Side-chain substitutions in a minibinder against a bacterial DNA-binding protein

The target is a bacterial histone family DNA-binding protein.

Target sequence: MTKTDLINKIAEDAGISKTAAAKAITAMTEGITEALKEKDGKIALIGFGTFSKAHREARTGRNPQTGKAIKIPARNVVKFTPGKKLKESI

Starting binder sequence: HEEDEDNLDPDEKEFMKNLQTMARVFGLAIVEGKANGDKVEIVTGYAGLMVVMDIYIADGMSEDQAFDEATKLFAKNLPPKAAKAFLRIMNQ

All structures and binding outcomes here are computed predictions, untested by experiment.

1. Does F26->I in the binder hurt binding? Yes, predicted binding suffers. On helix 2, F26 nestles against target L45, F48, F51 and F80, whereas isoleucine only grazes target F48. This largely aromatic patch probably needs the reach of a ring. The starting design remains our baseline.

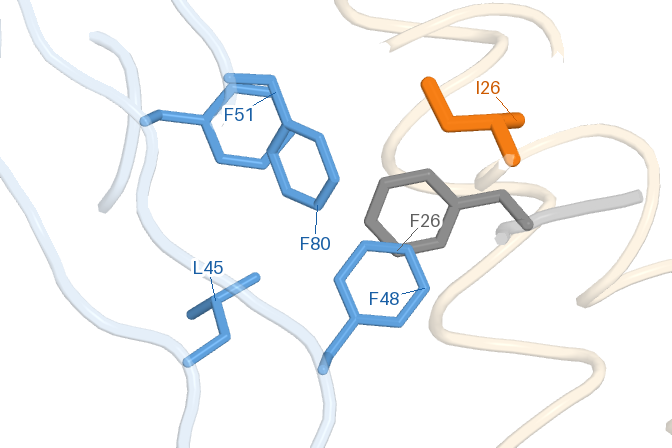
F26->I, with the old side chain in gray, the new one in orange, and target L45, F48, F51 and F80 in blue. These views use one predicted model apiece and draw its polar contacts as dashes; some don't hold up in repeat predictions, and the text doesn't count them.

2. Can the K34->H variant out-bind the baseline? No, it ties in the prediction. This helix 2 position trades a salt bridge with target D13 for a hydrogen bond, apparently a fair exchange. We keep lysine.

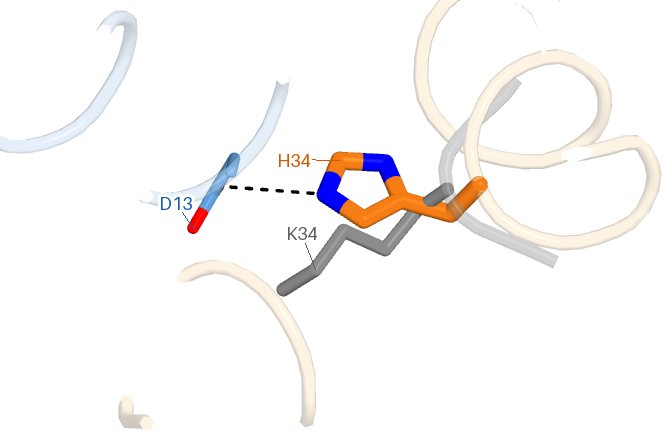
K34->H beside target D13.

3. Does the I55->E variant hold the target more tightly? Seemingly yes, as modelled. I55, on helix 3, has no lasting partner. Glutamate forms a salt bridge with target R75, hydrogen-bonds to it through the binder's backbone, and rests against target V77 and V78. Binder E12 also pairs with target R59. Acids appear to suit this arginine-rich surface, and E55 joins the baseline.

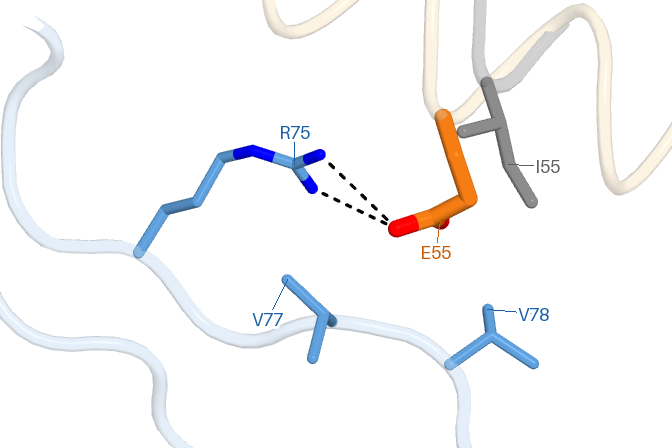
I55->E with target R75, V77 and V78.

4. If we swap in F15->N, does the binder hold on any differently? Yes, its predicted hold weakens. F15, on helix 2, lies against target R56 and V77; asparagine keeps only the arginine contact. A small polar group probably cannot replace the ring's broad nonpolar face, so F15 stays.

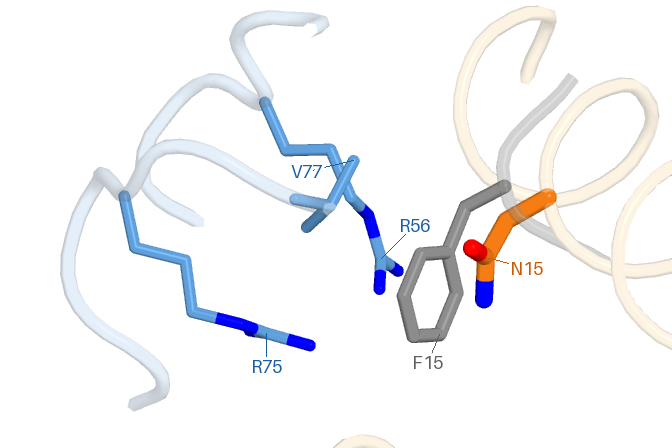
F15->N with target R56, R75 and V77.

5. Do E41->L, T44->Q and V51->N together damage the interface? Yes, computed binding suffers badly. All lie on helix 3. Position 41 has little contact to lose, but position 44 gives up target F48 while keeping M28, and position 51 leaves target V78. Lost nonpolar packing is a plausible cause, though we cannot blame any one substitution. None is kept.

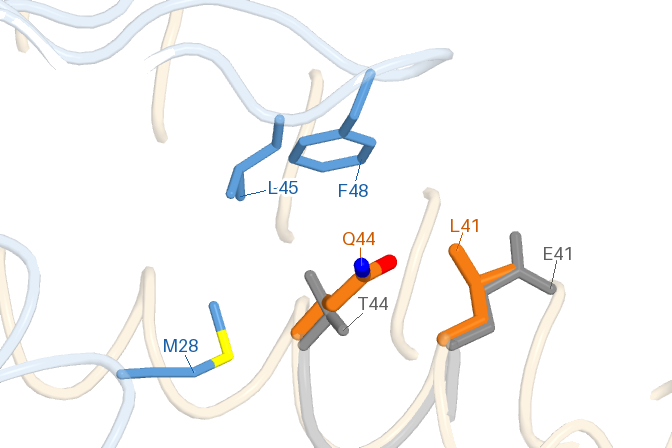
T44->Q and E41->L with target M28, L45 and F48.

6. How does the M61->Y variant compare with the baseline in affinity? The predictions match closely. Either side chain at this loop position merely brushes target P64, so the ring seems to add little in this round. Methionine stays.

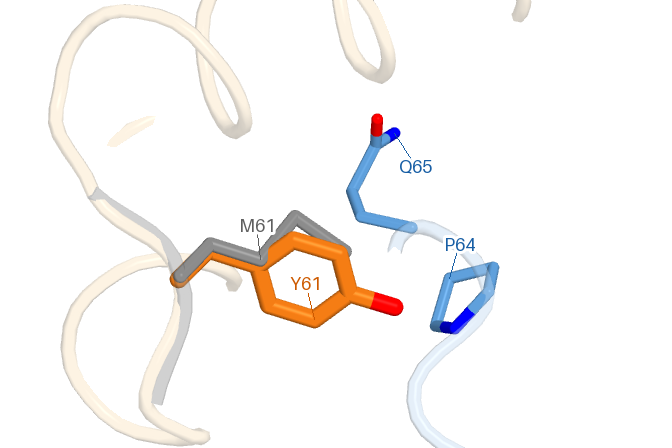
M61->Y near target P64 and Q65.

7. Would ordering N18->F, F26->L and K39->L together cost us binding? Yes, the predicted loss is severe. In the baseline, N18 on helix 2 hydrogen-bonds to the backbone of target F80, F26 fills the aromatic patch, and K39 on helix 3 bonds to the backbone of target A14 and G15. The variant cannot be placed reliably on the target, so its contacts and each substitution's share are unknown. The baseline stands.

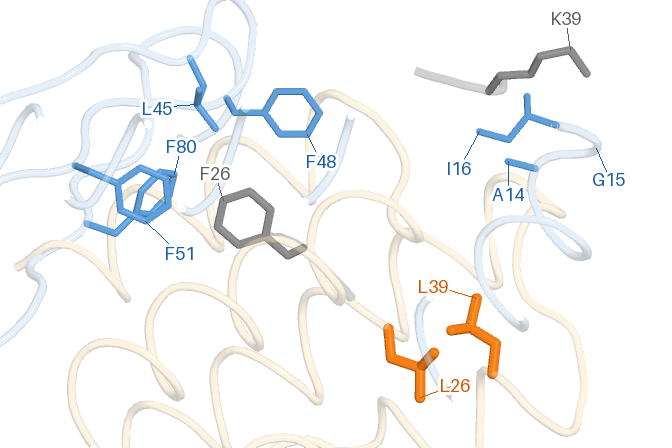
F26->L and K39->L, overlaid on the baseline's pose, with target A14, G15, F48, F51 and F80.

8. Can E12->D beat the baseline? No, we get a predicted tie. On helix 2, E12 forms a salt bridge with target R59, and the shorter aspartate pairs with target R56 instead. Either acid can apparently find an arginine. We keep glutamate.

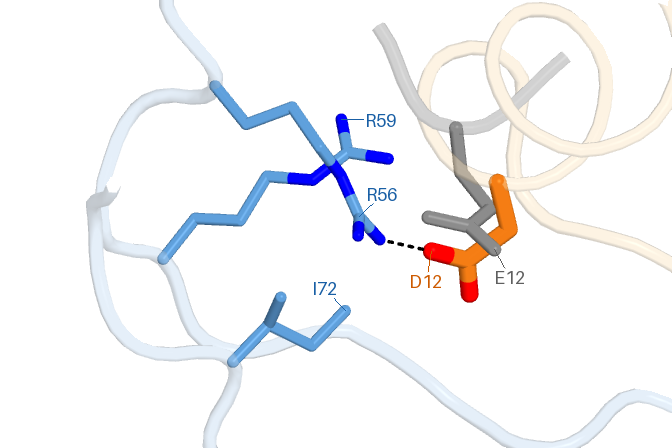
E12->D with target R56, R59 and I72.

9. Do D9->S, D11->N and V51->L tighten the grip? The prediction suggests they do. On helix 2, N11 removes a negative charge beside target E57, keeps the hydrogen bond to that residue's backbone, and adds one to the backbone of target H55. Position 51 shifts from target V78 to target T29 and F51, while loop position 9 has no steady partner either way. Less repulsion and new packing could each contribute. All three enter the baseline.

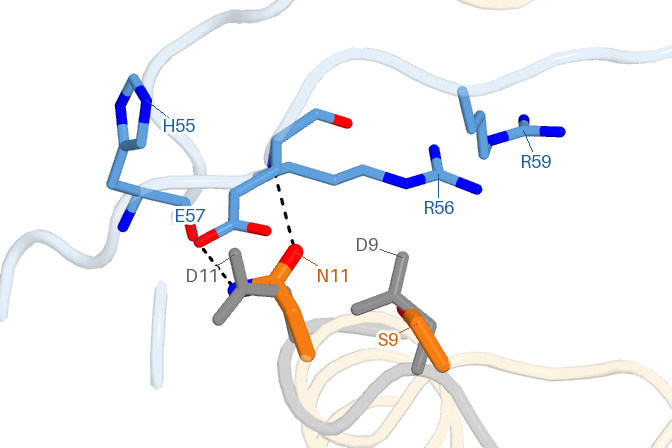
D11->N and D9->S with target H55, R56, E57 and R59.

10. With K39->P swapped in, does the hold change? Not really; it is computed to be about the same. Lysine's hydrogen bond to the backbone of target G15 gives way to proline resting on target A14, which may compensate. Lysine stays.

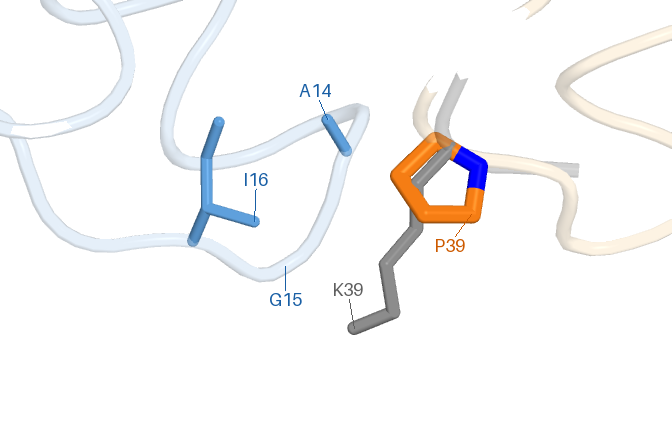
K39->P with target A14, G15 and I16.

11. Does M61->Y damage the interface of our present baseline? No, it is expected to benefit binding. M61 has no persistent contact here, whereas tyrosine settles onto target P64, and the backbone of binder G60 hydrogen-bonds to target Q65. Rings often pack well on proline. Given the tie in round 6, the benefit seems to depend on the round 9 substitutions, though the contacts do not show why. Y61 is carried forward.

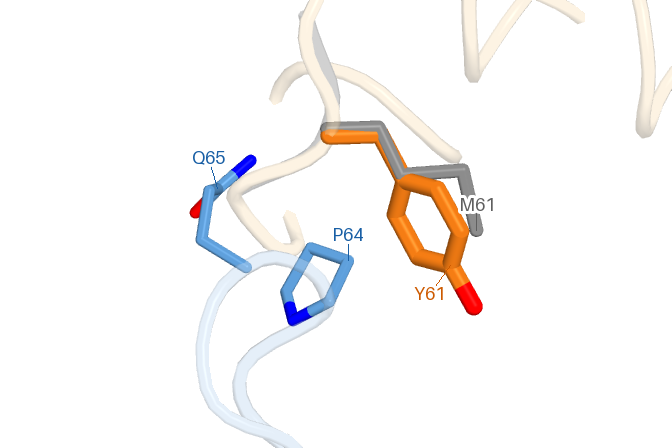
M61->Y with target P64 and Q65.

12. How does affinity compare after L28->A, L51->V and D59->G? It is predicted to fall short of the baseline. Position 28, on helix 2, loses target I90, and position 51 moves from target T29 back to V78. On helix 3, glycine erases D59's salt bridges with target R56, R59 and R75. That looks costly, but this round cannot separate the three effects. We keep none.

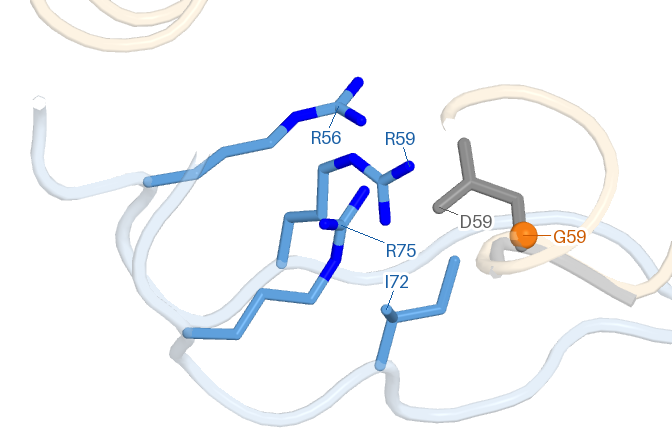
D59->G with target R56, R59, I72 and R75.

13. Would F15->R hurt binding? Yes, predicted binding drops sharply. Arginine still leans on target R56 but loses target V77, and brings positive charge near target R56, R59 and R75. As in round 4, the ring's packing is gone, and repulsion probably adds to the cost. F15 stays.

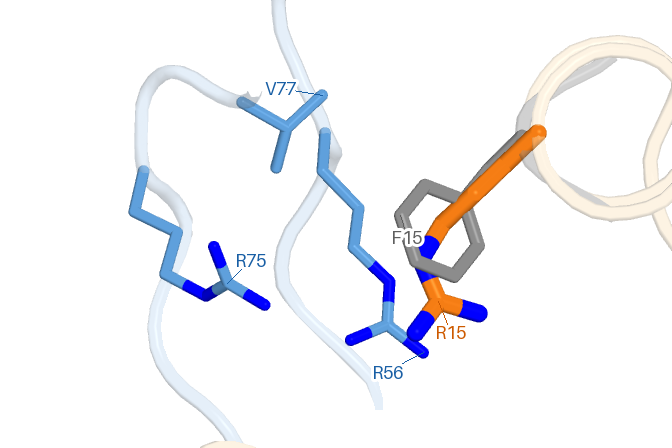
F15->R with target R56, R75 and V77.

14. Can a variant with N11->K, T21->I and Q65->V out-bind the baseline? No, it falls short as modelled. Lysine loses N11's hydrogen bonds to the backbone of target H55 and E57. On helix 4, binder position 65 loses its bond to the target's own Q65, while position 21 on helix 2 still meets target P82. The missing bonds may explain the drop, with individual blame unresolved. The baseline stands.

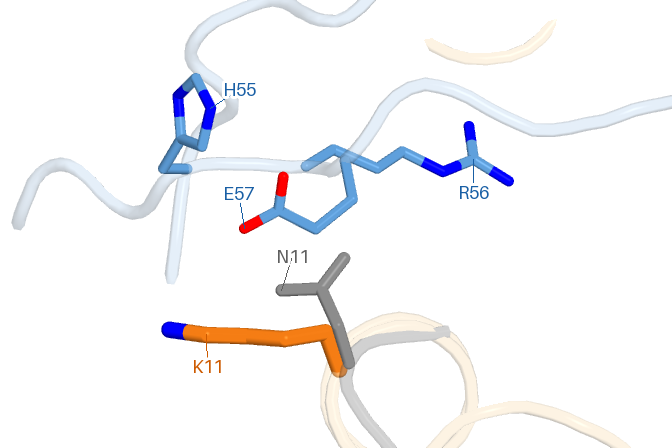
N11->K with target H55, R56 and E57.

15. Does the D64->S variant hold on more tightly? Seemingly not; its predicted grip stays similar. On helix 4, D64 hydrogen-bonds to the backbone of target M1, while serine only skims target M1 and T2. This bond at the chain's end appears dispensable, though we retain D64.

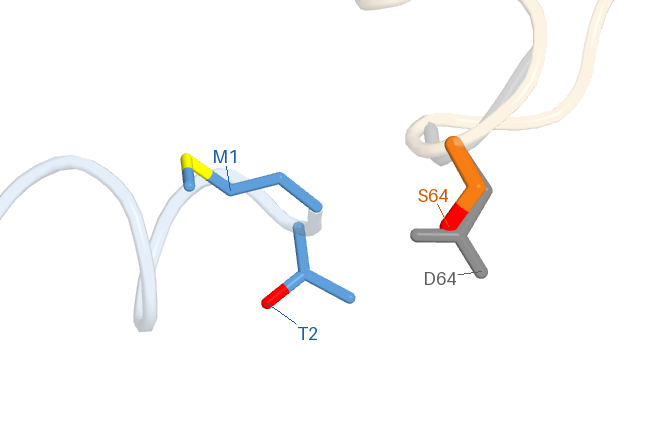
D64->S near target M1 and T2.

16. If we swap in A47->E, is the hold any different? Yes, it is predicted to be far weaker. A47, on helix 3, sits against target M28, and the variant finds no dependable binding arrangement. With no new contacts to inspect, we can only infer that a larger, charged group fits this nonpolar spot poorly. Alanine stays.

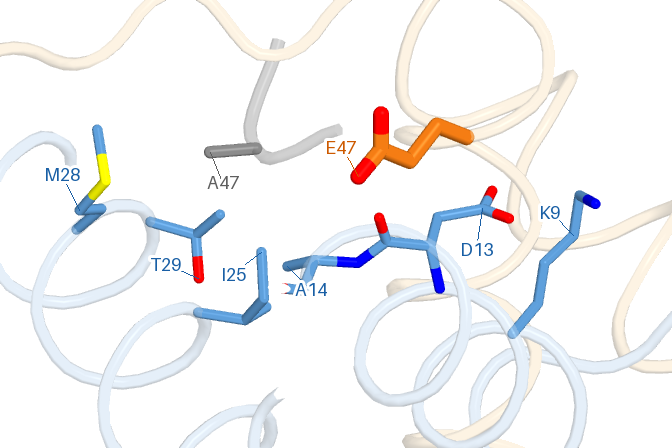
A47->E, overlaid on the baseline's pose, with target I25, M28 and T29.

17. Does E12->N damage the interface? Yes, binding is expected to suffer. E12 now forms salt bridges with target R56 and R59, whereas asparagine offers only a hydrogen bond to the former. Since the similarly sized aspartate is tolerated in round 8, charge probably matters more than length. We keep E12.

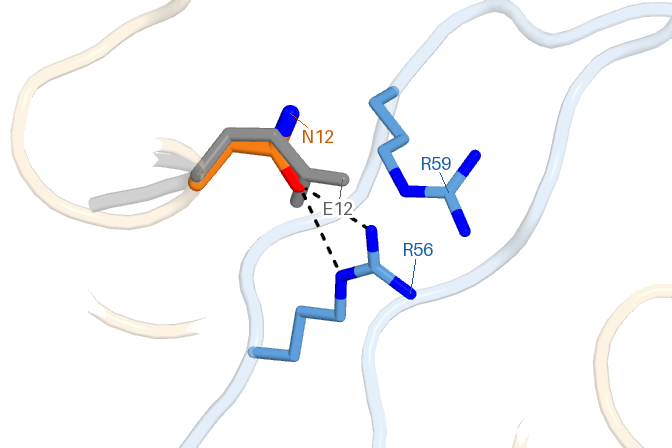
E12->N with target R56 and R59.

The best design is the round 11 variant, carrying D9->S, D11->N, V51->L, I55->E and M61->Y. It is predicted to bind far better than the start, with a confidently modelled interface.

Final sequence: HEEDEDNLSPNEKEFMKNLQTMARVFGLAIVEGKANGDKVEIVTGYAGLMLVMDEYIADGYSEDQAFDEATKLFAKNLPPKAAKAFLRIMNQ

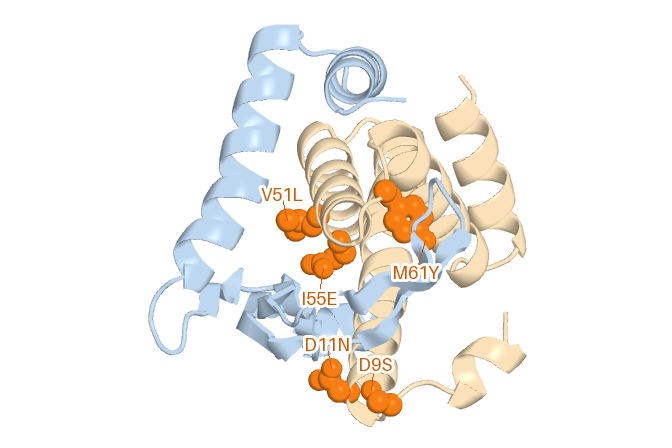
The final complex, with the target in pale blue, the binder in pale orange, and side chains that differ from the start as orange spheres.

What, then, does this target want? On its nonpolar face, the predictions favor an aromatic ring at binder position 26 and a small side chain at 47. Binder V25, Y46, M50 and F67 extend that packing, although no round tests them.

Around target R56, R59 and R75, the predictions favor acids at binder positions 12 and 55 and phenylalanine at 15. Binder D59 and a neutral hydrogen-bonding N11 also look useful, on evidence from combined substitutions only. Tyrosine at binder position 61 helps when it can settle on target P64, while binder positions 34, 39 and 64 tolerate the single substitutions tried.

The predictions disfavor losing the binder's rings at 15 or 26, neutralizing its acid at 12, and especially placing positive charge beside the target's arginines or a larger, charged side chain against target M28.